The binder covers a largely helical surface of a bacterial ParB/Spo0J HTH domain-containing protein, where nonpolar side chains lie among acidic and basic ones. It is a nanobody (VHH) of 117 residues, numbered sequentially along the chain, as is the target. All structures and binding outcomes here are computed, not measured.

Target sequence: MAADFPRDLAEKIEAQKISYGAALSLRFLDETGREAACAFLEELRPSSSLMKEFAQHMVDISKKDGITAGEIIDGLKDITRARSSRKIKTEKVRHALRVRRFPLLTEKENELKDAVKKLSLSQNLSLNYPENMEGKKVSLVIRFKNIAELQKSLDEIKKKSDQLDEFLEIL

Starting binder: EVQLVESGGGLVQPGGSLTLSCAASGFTFSISLMAWYRQAPGKKRELVAVIYSAGSTKYMDSVKGRFTISRDNAKNSVYLQMNSLRAEDTAVYYCAANQIGEISRSWGQGTLVTVSS

Here is the predicted structure of the unmutated complex.
């Protein structure tokens, strides 16, 4: 398995600097792109799952847009060079990459977020929709301790059915 | 410093066509993601179309097959060809640019498109 990687990636996997999952994506970059991406990921040190996600985003953006991994990383320099925590930097990097890779999806996600906020649901209610927008099913979760609280929540849902229908139209 | 200047809006009858243009300056256009948004009276601004730096495109469902986004990196310009216009397309149309890592989008001032008989 490591034998199917370029030597530079195989060495990084063996040194535990780059996760195997990230390397599966990074192997599609040229040598210069792999060098830039590995240096970036080694400096940011995201979780293993985010390292995989970021590698996937960089490769897909590079392929789709015809720009290099180095150009992508240079565009992130205001985030990575800021005087903020690594957690904050990671969150901003994730957001920037997702917006560039999935602009329609992230715009729809923002619209749905705003619509949920406008519903002003009671704190014991939550409305969840699929993260990647695969399908149009949503989940409505009611947390309750007794039947009176449940009945109050059901009454709220009935009263807000027109607003919920408008929310579903966004999907 | 970043400037996006839209043009080409106007009054058109249903079924008609318009071409919107956006001239860009103050940033590296050739690697930027460009988009058109629109905002109808009393409604939220919505994404209409996106064009990636290499030329691939995506559209909102209601405009697919009627609108075409394009770019000319040599002229630092992005275009929206709007065909088979409907009353529902009446809106202010905004050009937008997004560079990787940019916290907020850069916006133009908008150009009004009115579709009415």
């Amino acid at each position: 398995m490591a034998a199917d990687f370029p030597r530079d990636l195989a060495e990084k996997i063996e040194a535990q600097k780059i996760s195997y999952g990230a390397a599966l994506s990074l192997r599609f970059l040229d040598e210069t792109g792999r060098e830039a991406a590995c240096a970036f990921l080694e400096e940011l040190r995201p979780s293993s799952s985010l390292m995989k996600e970021f590698a996937q985003h960089m490769v897909d953006i590079s392929k789709k847009d015809g720009i290099t991994a180095g150009e992508i990383i240079d565009g992130l320099k205001d985030i990575t060079r800021a005087r903020s925590s690594r957690k904050i930097k990671t969150e901003k990097v994730r957001h920037a990459l997702r917006v560039r890779r999935f602009p329609l999806l992230t715009e729809k996600e923002n619209e749905l977020k705003d619509a949920v906020k406008k519903l002003s649901l009671s704190q014991n209610l939550s409305l969840n929709y699929p993260e990647n927008m695969e399908g149009k099913k949503v989940s409505l979760v009611i947390r309750f301790k007794n039947i009176a609280e449940l009945q109050k929540s059901l009454d709220e849902i009935k009263k807000k059915s027109d607003q919920l229908d408008e929310f579903l139209e966004i999907l | 410093e970043v400037q996006l200047v839209e043009s080409g809006g106007g009054l058109v009858q249903p079924g008609g066509s318009l071409t919107l243009s956006c001239a860009a300056s103050g940033f590296t256009f050739s690697i930027s993601l460009m988009a058109w948004y629109r905002q109808a009276p009393g409604k939220k601004r919505e994404l209409v179309a996106v064009i990636y730096s290499a030329g691939s495109t995506k559209y909102m469902d209601s405009v697919k097959g009627r609108f075409t986004i394009s770019r000319d990196n040599a002229k630092n310009s992005v275009y929206l060809q709007m065909n088979s216009l409907r009353a529902e397309d009446t809106a202010v149309y905004y050009c937008a640019a997004n560079q990787i890592g940019e916290i907020s989008r850069s916006w133009g001032q908008g150009t009004l498109v009115t579709v009415s008989s």

Each trial makes its swaps in the parent, meaning the best design so far, and is compared with it.

## Trial 1: I31T, A54G, S56N

When introduced into the starting binder, I31T, A54G and S56N improve predicted binding. In CDR1, T31 keeps isoleucine's contact with target I67 and its backbone hydrogen bond to target R100, and adds target E71, plausibly a better neighbour for a small polar side chain. In CDR2, G54 stops packing against target D65 but retains their backbone hydrogen bond. Where S56 only grazed target K64, the longer N56 hydrogen-bonds to its backbone.

Together, these gains seem to outweigh lost contacts with target L76, R101 and P103. This variant becomes the parent.

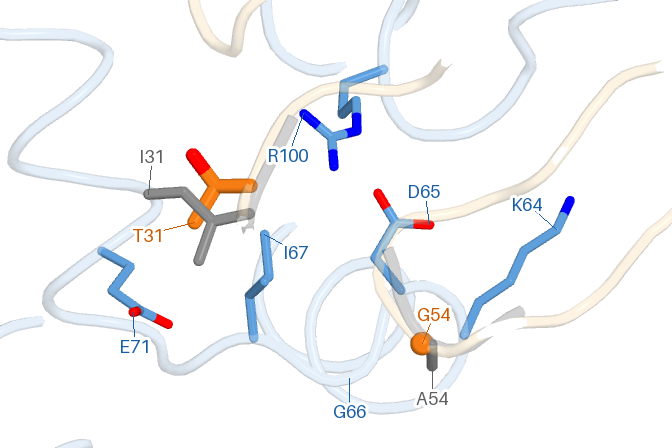
I31T and A54G near target D65, I67, E71 and R100, with old side chains gray, new ones orange and target residues blue. In every panel, a dashed line is a polar contact in that particular model; a bond that most other predictions lack is treated as absent in the text.

## Trial 2: S53G, N98L

The pair S53G and N98L registers a predicted improvement on the parent. In CDR2, a hydrogen bond from S53 to target R100 gives way to one from the G53 backbone to target D65. In CDR3, N98 hardly met target R100, whereas L98 bonds to it through its backbone.

Binder L47 and V50 also gain packing on target P103, although the N56 hydrogen bond lapses. A better seating of the loops may explain the gain, and both swaps are carried forward.

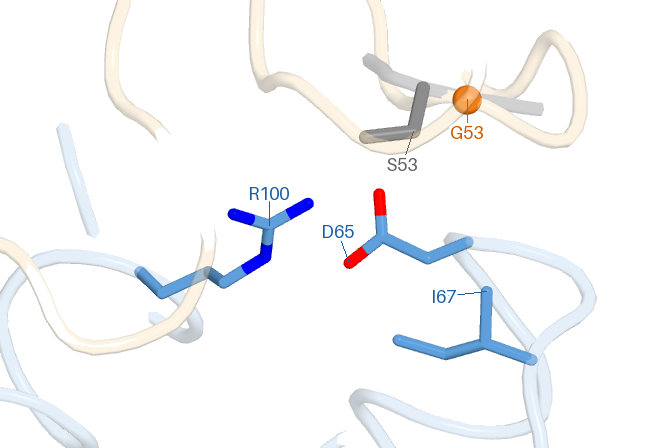
S53G beside target D65, I67 and R100.

## Trial 3: G54Y, L98M

The modelled complex bearing G54Y and L98M is likely far looser than the parent's. Both positions keep their backbone hydrogen bonds, while Y54 adds packing on target K64, D65 and G66, and M98 on target V99 and R100. Binder I103 loses touch with target A96, but the contacts do not explain so large a fall. The parent stays.

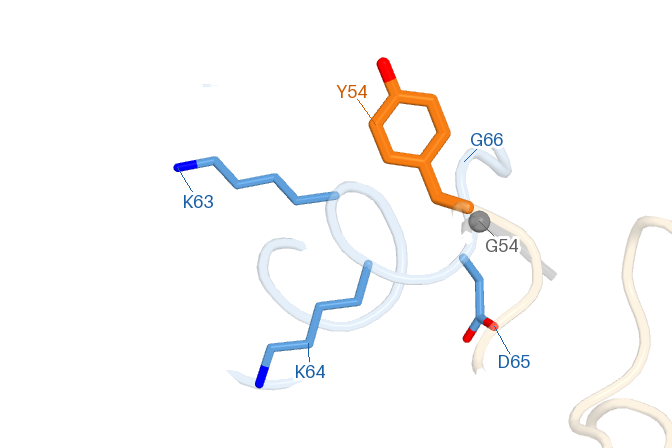
G54Y beside target K63, K64, D65 and G66.

## Trial 4: L33F, N56R

When you put L33F and N56R into the parent, predicted affinity falls sharply. L33 in CDR1 normally rests on target P103, and N56 on target K64, but the variant has no reliable pose from which to read new contacts. The phenyl ring may crowd the proline, or arginine may be repelled by the lysine. Neither swap is kept.

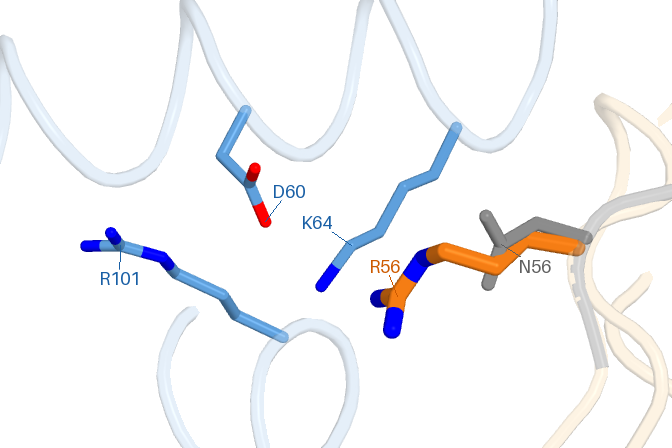
N56R laid onto the parent's pose, near target D60, K64 and R101.

## Trial 5: G54A, G55A

Introduced together, G54A and G55A improve predicted binding. In the parent, G54 makes backbone hydrogen bonds with target K64 and D65, and G55 brushes target K64. Neither alanine holds a steady contact.

Elsewhere, binder N56 regains its bond to the target K64 backbone, T31 meets target E71 and L98 meets target V99, while binder L47 and V50 lose some packing. Alanine restricts a backbone more than glycine does, so the benefit may come indirectly, through the shape of CDR2. This variant becomes the parent.

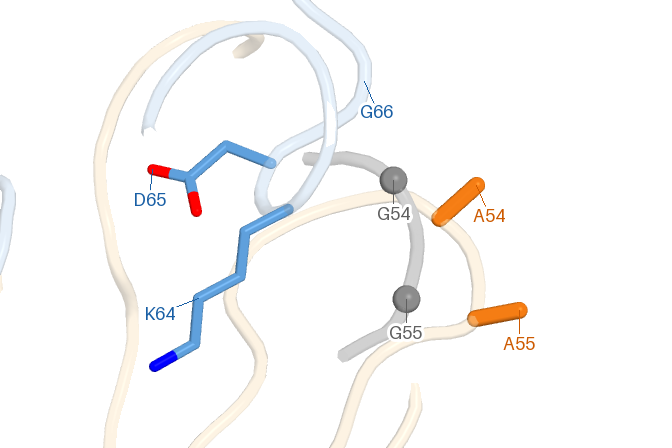
G54A and G55A near target K64, D65 and G66.

## Trial 6: Y52F, Q99P, I100R

The set Y52F, Q99P and I100R marks a large predicted regression from the parent. The binder adopts a different pose. Y52 in CDR2 lay against target K64, D65 and P103, but F52 lies against target E107, E111 and I170. In CDR3, position 100 leaves target I67, I72 and G75 for target K136, and P99 lacks even glutamine's glancing contact with target R100.

A charged side chain probably suits the original nonpolar patch poorly, though the swaps cannot be separated. The parent is retained.

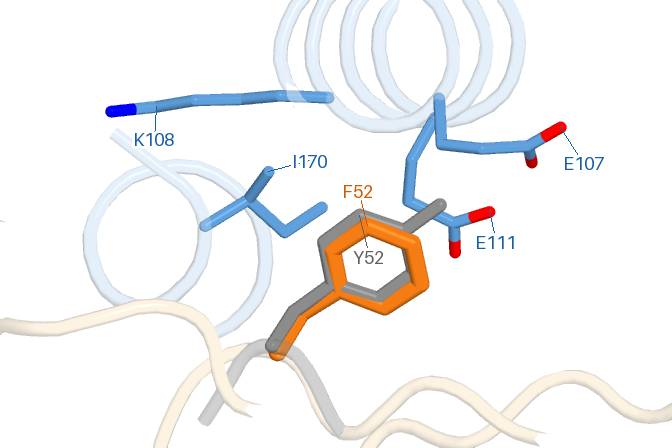
Y52F with the parent laid onto the variant's pose, near target E107, K108, E111 and I170.

## Trial 7: L98V, R105G

The complex bearing L98V and R105G is predicted to be much looser than the parent's. In the parent's CDR3, L98 touches target V99, while R105 lies along target E107, forms a salt bridge with it and hydrogen-bonds to the backbone of target P103.

The variant cannot be placed with confidence and is set aside. Glycine can supply none of arginine's side-chain interactions, and the shorter valine may fall short of its partner.

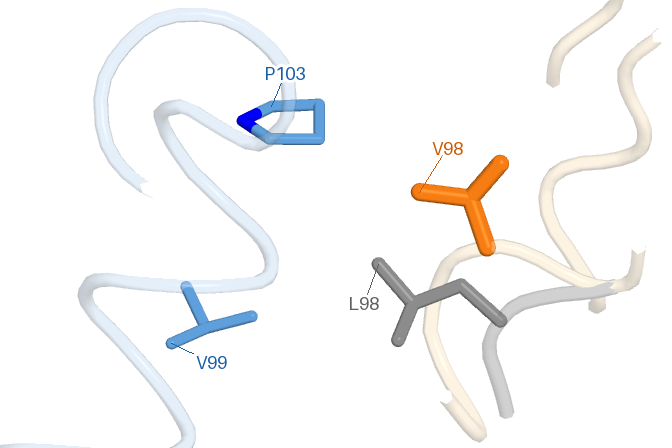
L98V laid onto the parent's pose, near target V99 and P103.

## Trial 8: Y52F, N56S, R105D

When you put Y52F, N56S and R105D into the parent, expected affinity drops steeply. No dependable pose emerges. In the parent's arrangement, D105 would face target E107 with a like charge, S56 might not reach the target K64 backbone, and F52 would lack a hydroxyl in the polar surroundings of target D65. Any of these could contribute, and none of the swaps is kept.

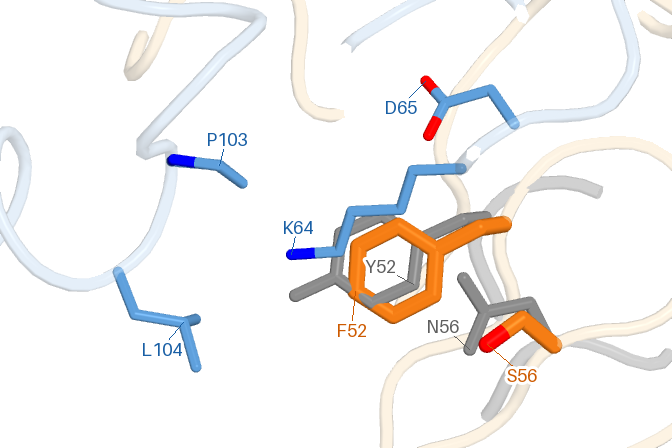
Y52F and N56S laid onto the parent's pose, near target K64, D65, P103 and L104.

## Trial 9: L98N, I100R

When introduced into the parent, L98N and I100R severely impair predicted binding. Both replace nonpolar CDR3 side chains, L98 against target V99 and I100 against target I67, I72 and G75, and the variant's position is uncertain. Earlier designs dock with N98, so suspicion falls more on the cost of burying arginine's charge. The parent stands.

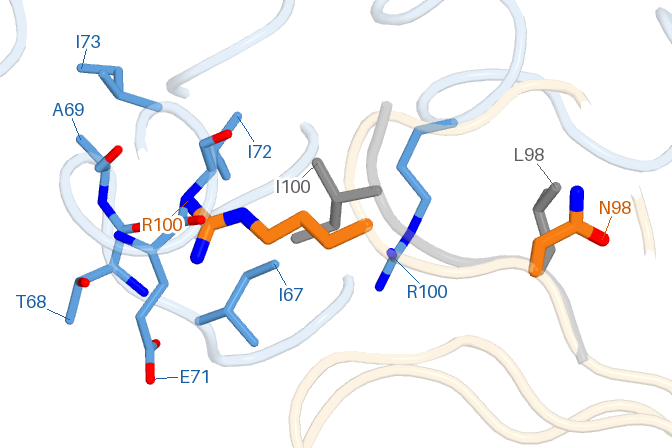
I100R and L98N laid onto the parent's pose, near target I67, E71, I72 and R100.

## Trial 10: Y52F, I100R

The pairing of Y52F and I100R is a large computed step back from the parent. It removes the hydroxyl from the ring beside target K64, D65 and P103, and again offers a charge to the patch around target I72. No trustworthy pose results, and the pair is dropped. A large loss thus occurs without the proline of trial 6.

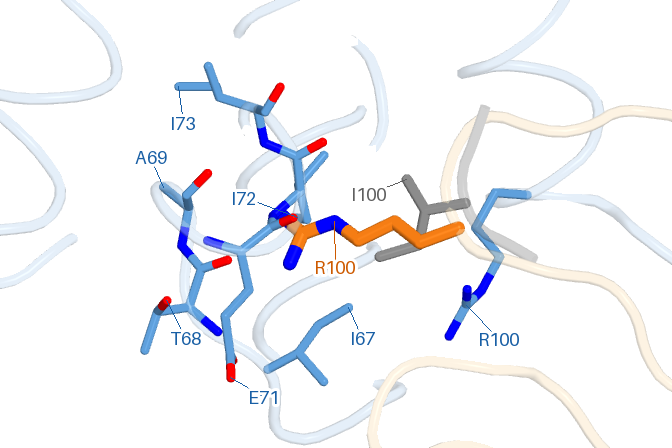
I100R laid onto the parent's pose, near target I67, E71, I72 and I73.

## Trial 11: L33F, G53A, I103W

With L33F, G53A and I103W, the modelled complex is likely far looser than the parent's. F33 still sits on target P103, and A53 packs against and hydrogen-bonds to target D65, which G53 only skimmed. In CDR3, I103 lay against target H95 and V99, whereas W103 keeps the histidine but trades the valine for target K92.

Losing that aliphatic pairing may matter, but the contacts give no clear account of the size of the loss. The parent stays.

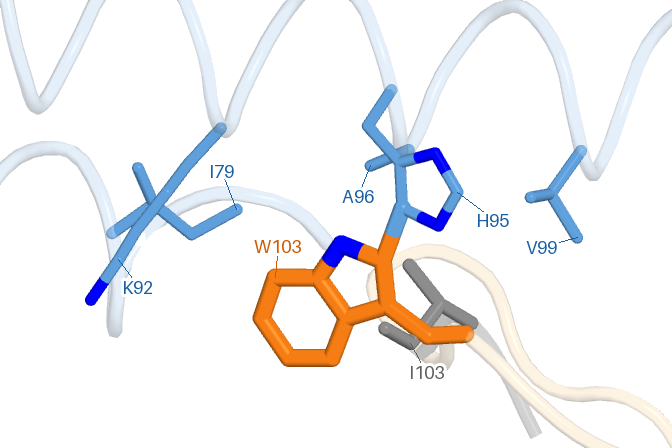
I103W among target I79, K92, H95, A96 and V99.

## Trial 12: G53N, R105I

When you put G53N and R105I into the parent, predicted affinity falls a long way. The variant has no well-defined pose. Isoleucine cannot reproduce arginine's salt bridge to target E107 or its hydrogen bond to target P103, and asparagine may crowd CDR2 near target D65. Both swaps are discarded.

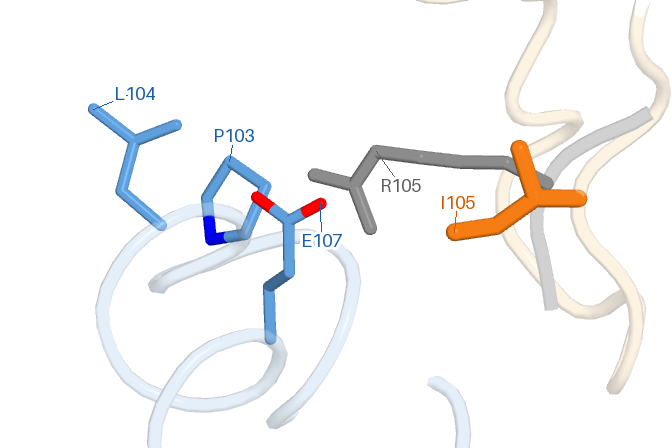
R105I laid onto the parent's pose, near target P103, L104 and E107.

## Trial 13: I100P, I103V, R105L

Introduced together, I100P, I103V and R105L greatly impair predicted binding. With no credible pose, the causes can only be inferred. Proline may bend CDR3 away from target I67 and I72, valine offers less surface to target H95 and V99, and leucine has no charge to pair with target E107. The parent is unchanged.

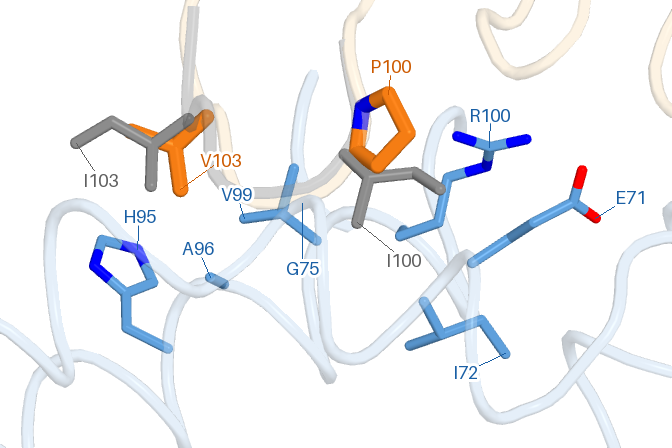
I100P and I103V laid onto the parent's pose, near target I72, G75, H95 and V99.

## Trial 14: E102Y, R105L

The combination of E102Y and R105L registers a large predicted regression from the parent. E102 in CDR3 only brushes target V99, while R105 is closely engaged with target P103 and E107. The variant's contacts are unresolved, and it is not kept. Loss of the arginine is the likelier cause, though the tyrosine may contribute.

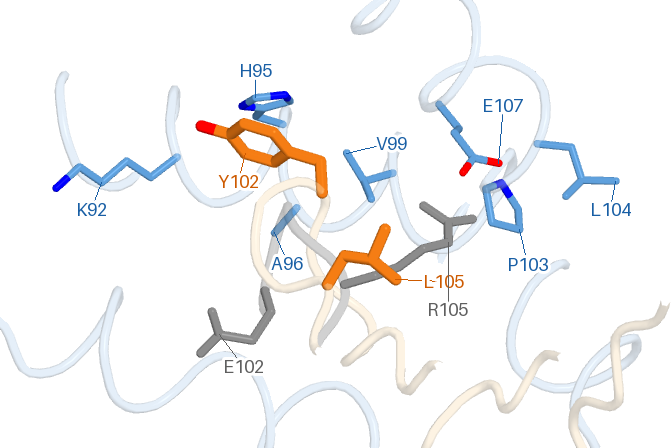
R105L and E102Y laid onto the parent's pose, near target H95, V99, P103 and E107.

## Trial 15: T31P, N56Y

The complex bearing T31P and N56Y is expected to be much looser than the parent's. It settles into no convincing arrangement. Proline constrains the backbone and could disturb CDR1 where T31 meets target I67, E71 and R100. Tyrosine may be too large to repeat asparagine's bond to the target K64 backbone. Neither swap goes forward.

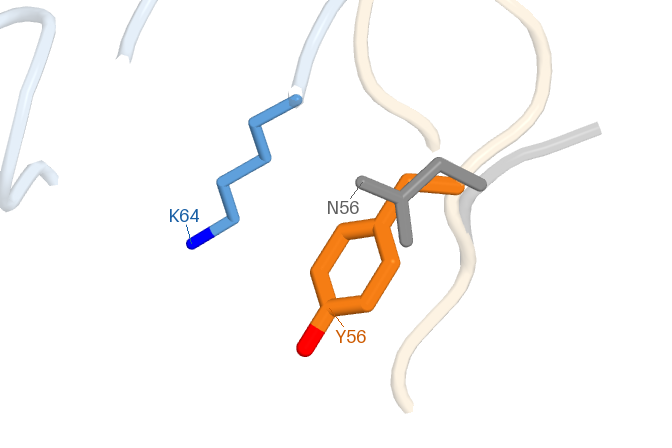
N56Y laid onto the parent's pose, beside target K64.

## Trial 16: G101S, I103Y

When you put G101S and I103Y into the parent, computed affinity falls heavily. G101 in CDR3 lightly touches target G75, L76, I79 and A96, where there may be little room for a side chain. Tyrosine, like tryptophan, may fit target H95 and V99 less well than isoleucine does. No reliable pose is available to check either idea, and the parent stays.

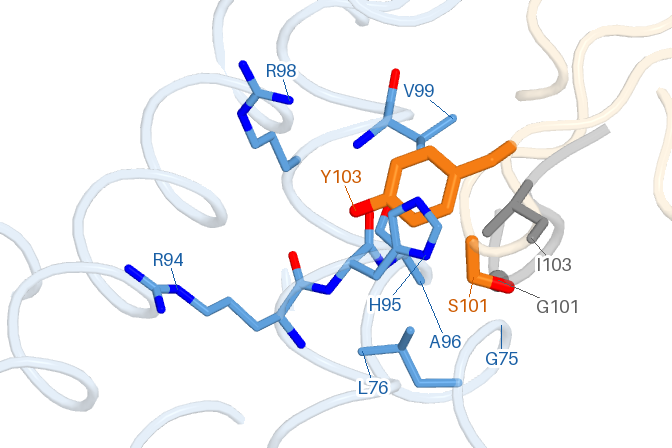
I103Y and G101S laid onto the parent's pose, near target G75, L76, H95, A96 and V99.

## What the target wants

The best design is that of trial 5, with far better predicted binding than the start. It carries I31T, S53G, G55A, S56N and N98L, with position 54 back at alanine.

Final binder: EVQLVESGGGLVQPGGSLTLSCAASGFTFSTSLMAWYRQAPGKKRELVAVIYGAANTKYMDSVKGRFTISRDNAKNSVYLQMNSLRAEDTAVYYCAALQIGEISRSWGQGTLVTVSS

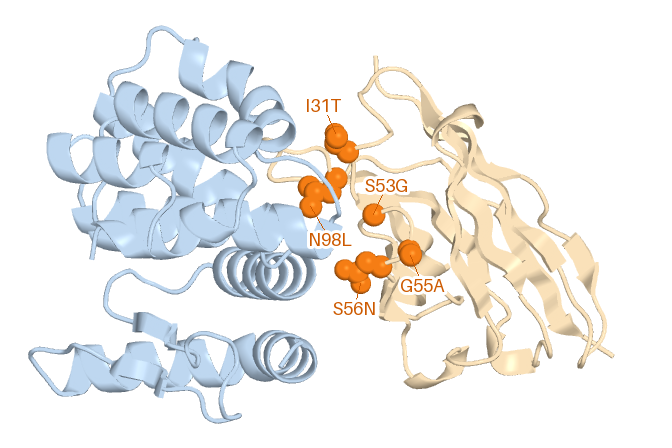
The whole final complex, with the target pale blue, the binder pale orange and side chains that differ from the start as orange spheres.

The predictions favor a CDR3 that combines aliphatic packing with a well-placed positive charge. Binder L98 rests on target V99, I100 on target I67, I72 and G75, and I103 on target H95 and V99, while R105 pairs with target E107 and bonds to the target P103 backbone. Framework residues, never varied here, extend the interface: Y37 hydrogen-bonds to target E107, K44 forms a salt bridge with target E111, and L47 and K58 lie against target L104.

In CDR1, the favored design sets a small polar T31 beside target I67 and E71, and an aliphatic L33 on target P103. In CDR2, it lays the Y52 ring against target K64, D65 and P103, keeps positions 53 to 55 small, and offers the N56 amide to the target K64 backbone.

Since every trial combines swaps, no single preference is isolated. The most consistent warnings are against replacing binder R105 or putting arginine at position 100. On thinner evidence, the predictions also favor avoiding proline in the contacting loops and aromatic bulk at binder positions 33, 54, 56 and 103, even where a larger side chain touches more of the target.